A glutamine sits where a helix of the target, a bacterial pilus assembly protein, gives way to a loop. Two leucines precede it and an aspartate follows, so this short stretch offers nonpolar surface, hydrogen-bonding groups and a negative charge side by side.

The target sequence is MNIADANVILRYLLQDAAQFIEPAKDKIENHYIFIPNEVIAEVVYVLEKVYKVERVSIFDALKNLLTYSNITTHDKNMLIEALKVYSEIKIDFVDSLLFAYSKIGSHTVFTFDKKLNQMLDQLRNAK

The starting design, a 63-residue minibinder, is SKKEEFKSMSREEQLKVFKAILRAFQRGDFDDMPEFVPFYFEMLSYFRRQGIDQSKLFELVKQ

Modelled complex:
Amino acid sequence: MNIADANVILRYLLQDAAQFIEPAKDKIENHYIFIPNEVIAEVVYVLEKVYKVERVSIFDALKNLLTYSNITTHDKNMLIEALKVYSEIKIDFVDSLLFAYSKIGSHTVFTFDKKLNQMLDQLRNAK
Amino acid sequence: SKKEEFKSMSREEQLKVFKAILRAFQRGDFDDMPEFVPFYFEMLSYFRRQGIDQSKLFELVKQ
């Protein structure tokens, strides 16, 4: 199993380090790779907090990356939903993942966060 | 705005603008041009909506 870390993904998206342009392209495009959720979370953090990329642009870029047939994740649909929620609602990314687990996977989420509980209640009441 | 001005350009001009920013990233530090990173991602999103994903886009401007 080939696993990509956040730096490989960032170099691929940004193309900003000459020595890594071709290696990053090769790893992302020409290998069957698995991207863990924690790696996606790091990429989101760096793009937003370090590079000041808007959340909707982060969602568009990562959703596009997740369409690559050679890339696997734990659950692409859940991850895409988490990225979408993150782009629409002012919550942190871990909370958007927890919400996506409930919405997409029907999991129960135990939380003390008032905002996340309101979102989870609305989801349950809409069913 | 930069976004609206970009959208009004021809495809050839849009590719030249994208290439120029990409080359600036490849030669310069992100710290020197922080405002271009958000615009770069907006351009990626724009091209994707036009049917040109990131992999194809990089090949089109490779030189």

Every structure here is predicted, and every binding outcome is inferred from those structures without measurement. Each step mutates the best binder so far, the current lead, and mutations carry forward only when they improve on it.

Step 1 makes E42S in the binder's helix 3 and K62I in its C-terminal loop. The starting design cannot be placed reliably on the target, so neither old residue has assignable contacts. With both mutations in place, predicted binding stays level. Removing these charges leaves the placement uncertain, and the starting design remains the current lead.

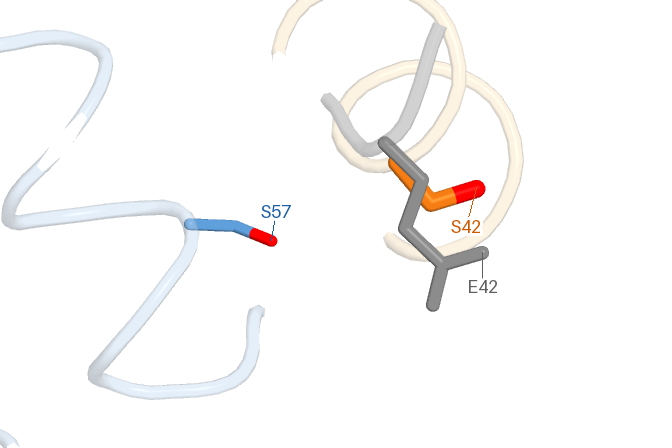
E42S near target S57, with the old side chain gray, the new one orange and target residues blue. Each close-up shows one of several predicted models, with close polar atoms joined by dashes; the discussion ignores those that don't recur across predictions.

Step 2 pairs P38I in helix 3 with E59D in helix 4, again without known contacts. In silico, affinity declines relative to the current lead. The variant has no dependable pose either, so contacts cannot explain the decline.

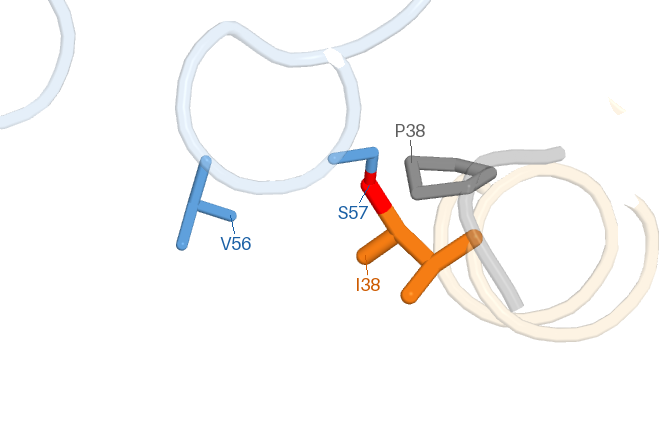
P38I near target V56 and S57, with the old binder laid onto the new pose.

Step 3 brings V17T in helix 2 and F30V in the following loop, where neither old residue has a defined partner. Predicted affinity improves greatly, and this becomes the current lead. The binder now settles into a pose, with V30 against target D16 and Y51, while T17 makes no lasting contact. The smaller side chain may let the loop seat itself, although the two mutations cannot be credited separately.

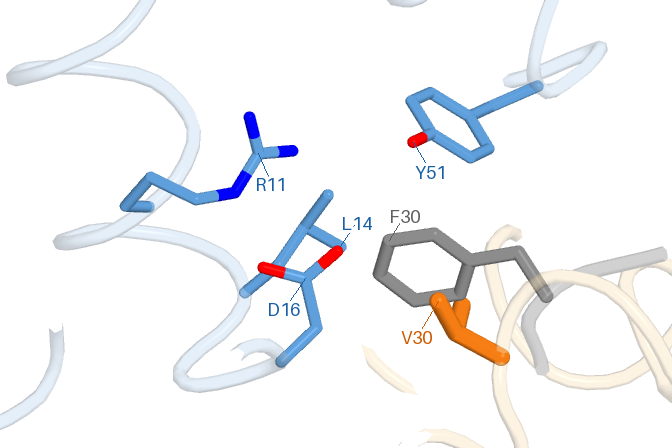
F30V near target R11, L14, D16 and Y51.

Step 4 combines Q26V and P38L. Q26, in helix 2, lies against target Q15 and I21, and P38 rests on target K52. The variant is predicted to bind far more loosely than the current lead, and its pose becomes unreliable. Valine may lack glutamine's reach, or losing proline may reshape helix 3.

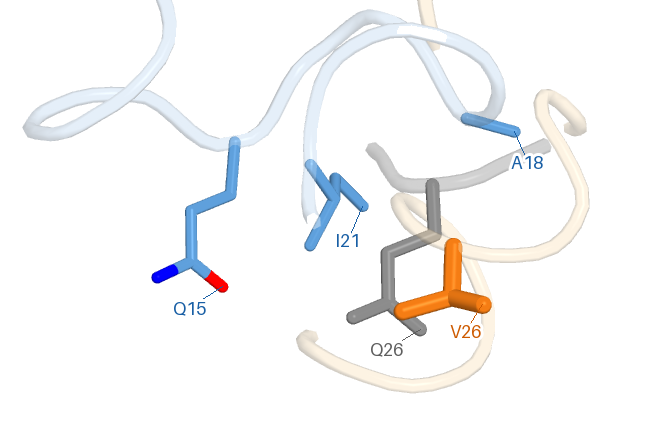
Q26V near target Q15, A18 and I21.

Step 5 makes F58R in helix 4, where the phenylalanine leans on target Q15. This leaves the modelled hold on the target looser. R58 lands near the positive target K25, and binder R48 loses its hydrogen bond to the backbone of target D60. Lost aromatic packing and charge repulsion are both plausible costs.

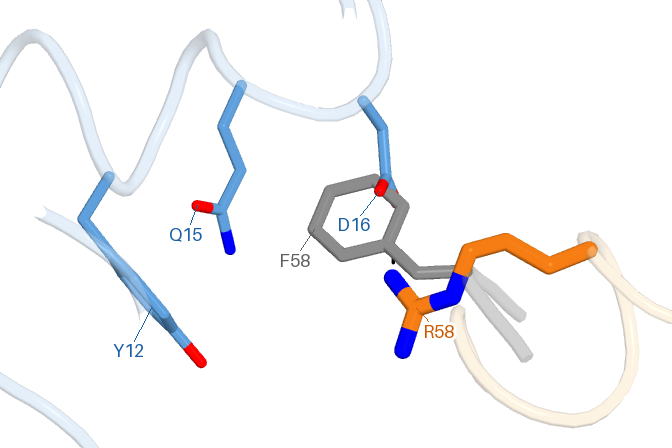
F58R near target Y12, Q15 and D16.

Step 6 makes P38D and F41Y in helix 3. P38 meets target K52, while F41 nestles among target L13, L14, L47, V53 and A61. This binder is predicted to underperform the current lead by a wide margin, and it can no longer be placed with confidence. A hydroxyl is probably costly to bury in that nonpolar pocket, but the lost proline may also matter.

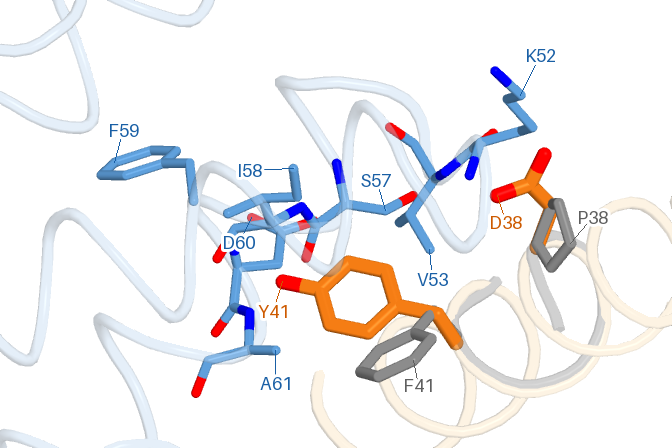
F41Y and P38D near target K52, V53, S57, I58, F59, D60 and A61, with the variant laid onto the earlier design's pose.

Step 7 makes L22E in helix 2, where leucine contacts target Q15. With L22E in place, predicted binding falls. Glutamate touches the same glutamine, so the partner alone explains little. Perhaps a carboxylate pays more than leucine for being shielded from water.

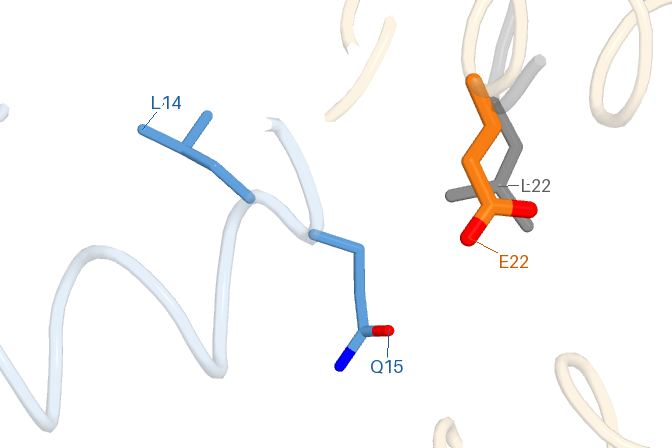
L22E near target L14 and Q15.

Step 8 makes F25Y, adding a hydroxyl to a helix 2 ring that lies against target L14 and D16. In silico, affinity declines. Y25 keeps only target D16, and binder L22, V30 and V37 lose contact with target Q15, D16 and L14, respectively. One polar atom appears enough to disturb the neighboring packing.

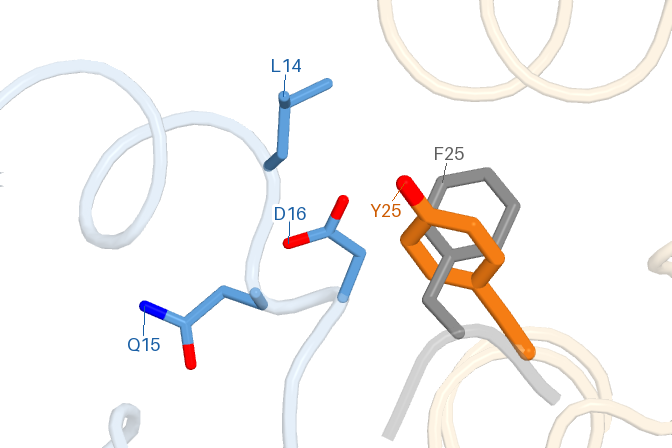
F25Y near target L14, Q15 and D16.

Step 9 makes S55N in helix 4, where serine only grazes target Y12, E29 and Y68. Computed affinity improves, and the mutation joins the current lead. N55 forms a hydrogen bond to target E29, probably because its amide reaches a carboxylate that the shorter serine cannot engage.

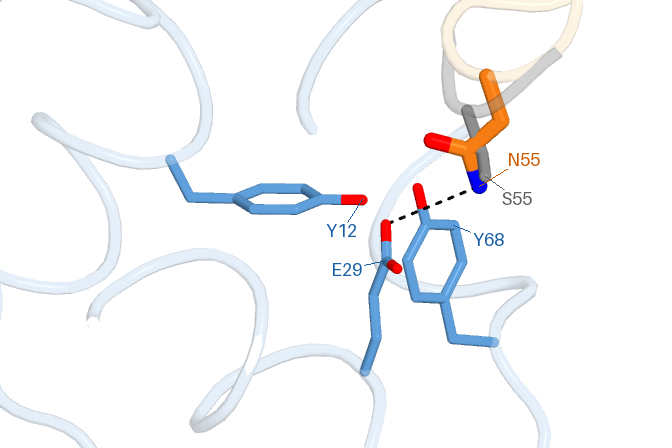
S55N near target Y12, E29 and Y68.

Step 10 pairs L22Y with D29G. L22 rests against target Q15, and the binder's loop residue D29 has no consistent partner. The prediction is a tighter binder, so both mutations are kept. Y22 stays against target Q15, and G29 brushes target D16. A broader ring may cover the glutamine better, and glycine may relax the loop while removing a negative charge near an aspartate. Either could account for the gain.

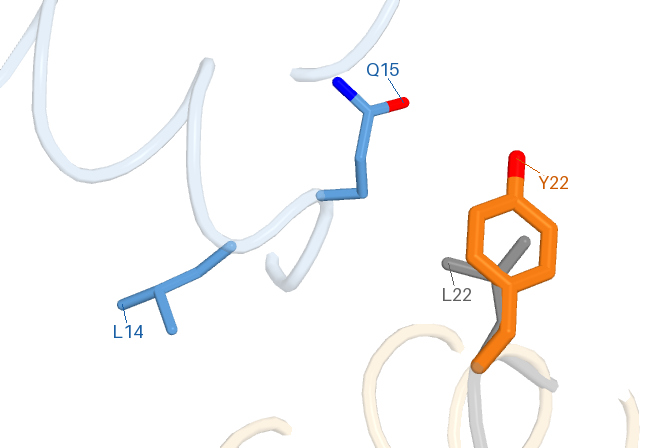
L22Y near target L14 and Q15.

Step 11 combines P34E and F58R. P34, in helix 3, skims target Y51, and F58 lies on target Q15. The pair leaves the predicted hold far looser. E34 now packs against target Y51 and R58 hydrogen-bonds to target Q15, but binder Y22 leaves that glutamine and binder Y40 loses its bond to the backbone of target L13. The new contacts seem a poor exchange for the old.

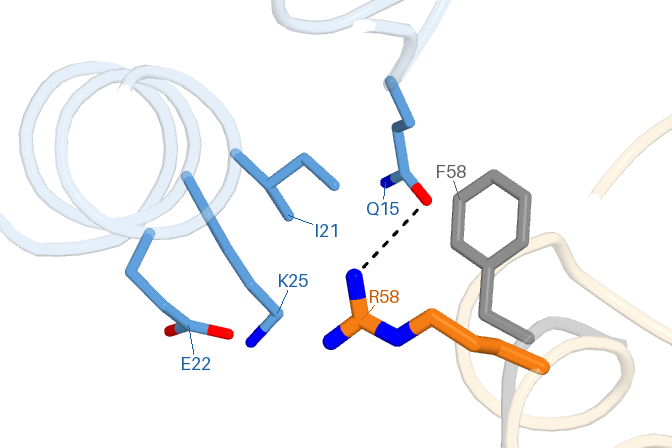
F58R near target Q15, I21, E22 and K25.

Step 12 makes F25N and N55R. In the current lead, F25 contacts target D16 and N55 hydrogen-bonds to target E29. The variant underperforms in the prediction. N25 keeps target D16 and bonds to the backbone of target L14, while R55 lies along target E29 and Y68 without the hydrogen bond. Other contacts appear, including a salt bridge from binder E59 to target K25. These additions apparently fail to repay the loss of the ring at 25, the amide at 55, or both.

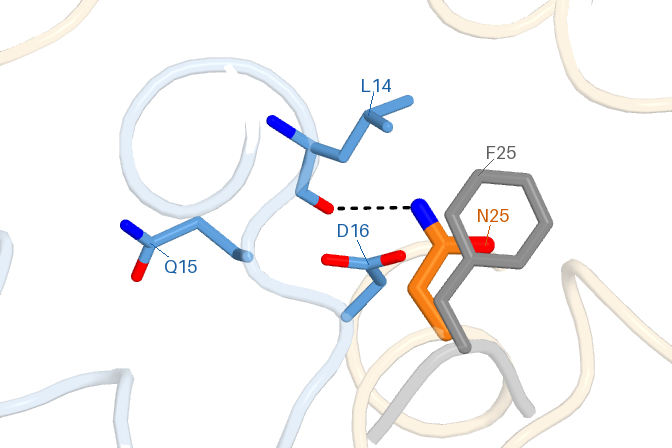
F25N near target L14, Q15 and D16.

Step 13 pairs A24K in helix 2 with Q54P in helix 4. A24 has no regular target contact, and Q54 lightly touches target Y12, N64 and Y68. With these in place, predicted binding falls sharply. K24 finds no steady partner, and P54 only brushes target N64. Salt bridges form elsewhere, but binder Y22, V37 and P38 lose packing with target Q15, L14 and V53, respectively. Proline, with its constrained backbone, may shift helix 4, though its effect is not isolated.

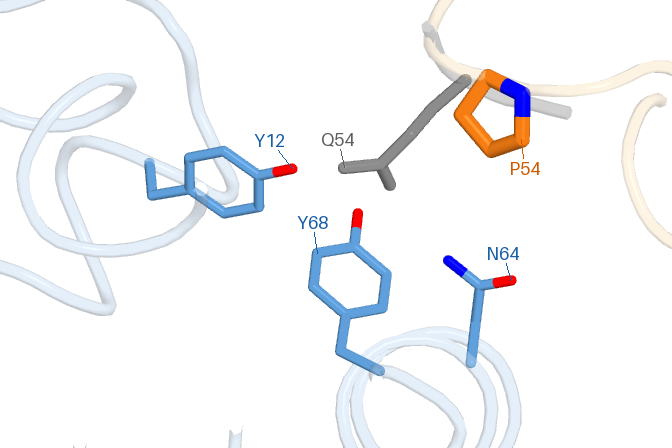
Q54P near target Y12, N64 and Y68.

Step 14 makes D31E and F58R. The loop residue D31 has no stable target contact, while F58 sits against target Q15. In silico, affinity declines steeply. R58 packs against and hydrogen-bonds to target Q15, but it approaches target K25, and E31 approaches target D16. Both are like-charge pairings that probably repel. As in step 11, binder Y22 and Y40 lose their interactions with target Q15 and L13.

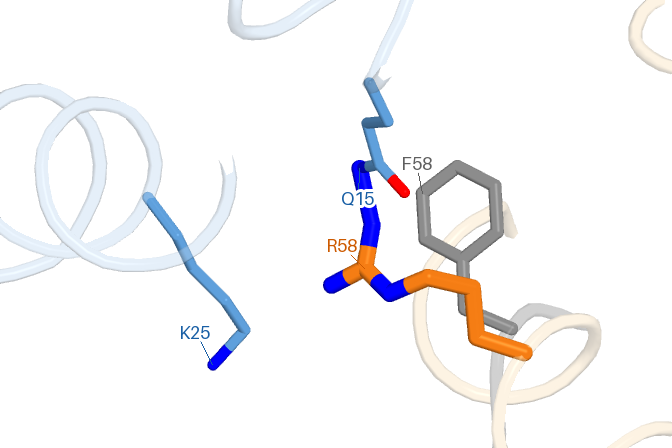
F58R near target Q15 and K25.

Step 15 makes E42F, replacing a glutamate that lies close to the similarly charged target E54. Predicted affinity worsens. F42 scarcely reaches target S57, while binder K3 and R49 gain salt bridges to target E54 and D60. The contacts do not explain the loss, though a large nonpolar ring with little to pack against may be a liability.

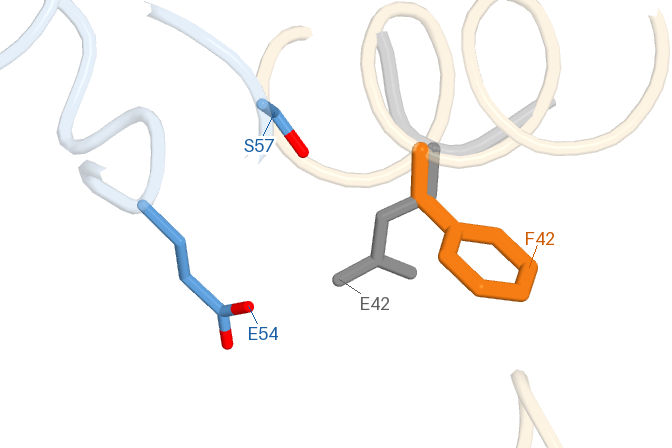
E42F near target E54 and S57.

Step 16 combines V30L and R48V. V30 touches target L14, D16 and Y51. R48, in helix 3, forms a salt bridge with target D60 and both packs against and hydrogen-bonds to target N64. The variant is predicted to be tighter and becomes the current lead. L30 contacts target L14 and D16, and V48 keeps the packing on target N64. Binder Y22 gains a hydrogen bond to target Q15, and binder Y40 and S45 settle against target L13 and S57. Meanwhile, binder N55 loses its bond to target E29, and P38 leaves target V53. Better overall seating may outweigh these losses, but neither mutation can claim it alone.

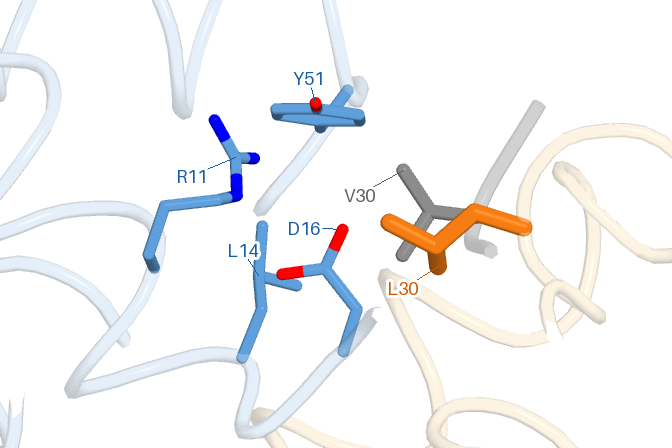
V30L near target R11, L14, D16 and Y51.

Step 17 makes F58Y, at a ring that now contacts target Y12 and Q15. This leaves the modelled hold much looser. Y58 keeps both partners and adds a hydrogen bond to the backbone of target L13, but binder L30 and Y40 lose their packing on target L14 and L13. Making room for the hydroxyl seems to cost more than its bond returns.

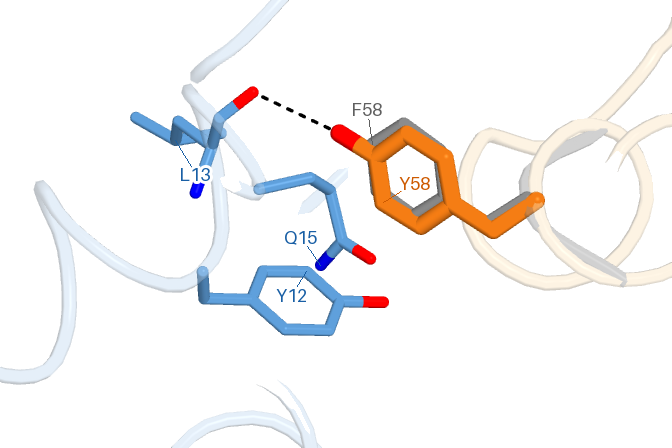
F58Y near target Y12, L13 and Q15.

Step 18 makes F41M in the pocket of target L13, L14, L47, V53 and A61. This binder is computed to underperform the current lead. M41 retains only target L14 and V53. Methionine is nonpolar too, so the pocket probably needs the ring's breadth as well as its hydrophobicity.

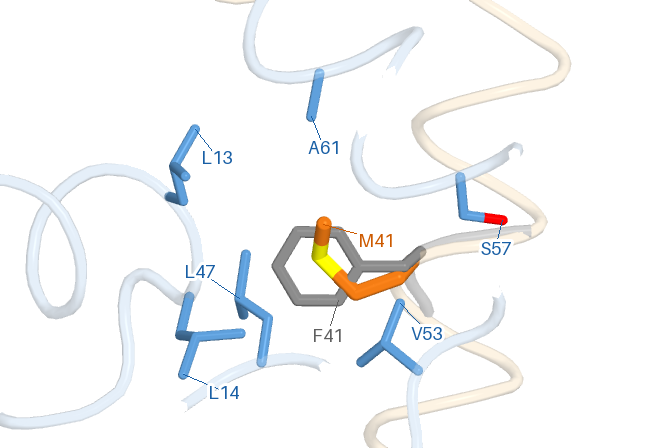
F41M near target L13, L14, L47, V53, S57 and A61.

Step 19 makes two charge reversals, R23D and K62E. R23, in helix 2, has no persistent target contact, and K62 forms a salt bridge with target E22. With both in place, predicted binding rises, and they are kept. D23 likewise has no steady partner, while E62 pairs with target K25. That lysine may be the better-placed partner, though a contribution from D23 cannot be excluded.

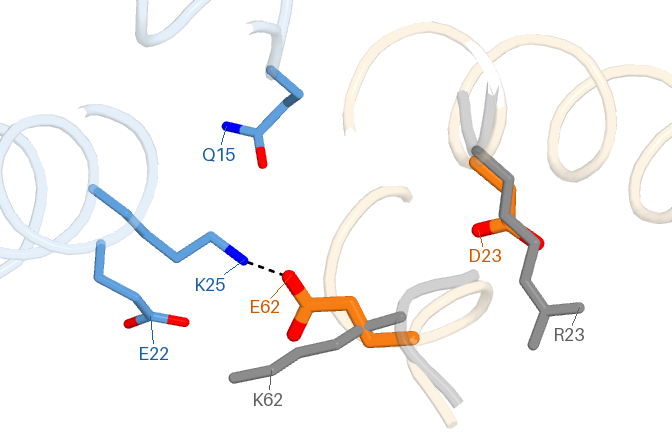
K62E and R23D with target Q15, E22 and K25.

The design from step 19 is the best overall, with a confidently modelled interface and far stronger predicted binding than the start. It carries V17T, L22Y, R23D, D29G, F30L, R48V, S55N and K62E.

Its sequence is SKKEEFKSMSREEQLKTFKAIYDAFQRGGLDDMPEFVPFYFEMLSYFVRQGIDQNKLFELVEQ

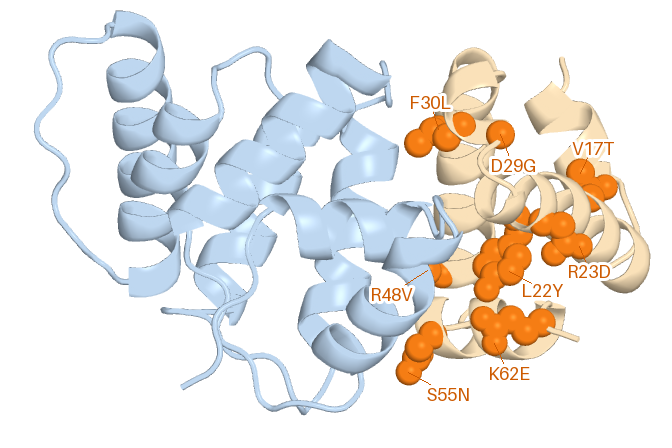
The final complex, with the target pale blue, the binder pale orange and side chains that differ from the start as orange spheres.

Against this target, the predictions favor a closely fitted nonpolar center. Binder F41 fills the pocket of target L13, L14, L47, V53 and A61. Beside it, binder Y40 covers target L13 and L14 and bonds to the former's backbone, while the aliphatic L30 and V37 meet target L14 and Y51. The target's glutamine loop is best matched by rings, with binder Y22 and F58 on Q15 and binder F25 on D16. Binder Q26 and P38 extend the packing to target I21 and K52.

Around that center, the predictions favor polar complements. Binder S45 and R49 engage target D60, binder D53 and Q54 hydrogen-bond to target N64 beside the compact V48, binder N55 meets target Y68, and an acid at binder position 62 pairs with target K25.

They disfavor tyrosine at binder positions 25 and 58, arginine at 58, glutamate at 22, methionine at 41 and phenylalanine at 42. Tyrosine at 41, proline at 54 and replacements for P38 also fare poorly, although only as parts of paired mutations. Above all, the predictions favor preserving the packing around target L13, L14 and Q15 over gaining a hydrogen bond or salt bridge at its expense.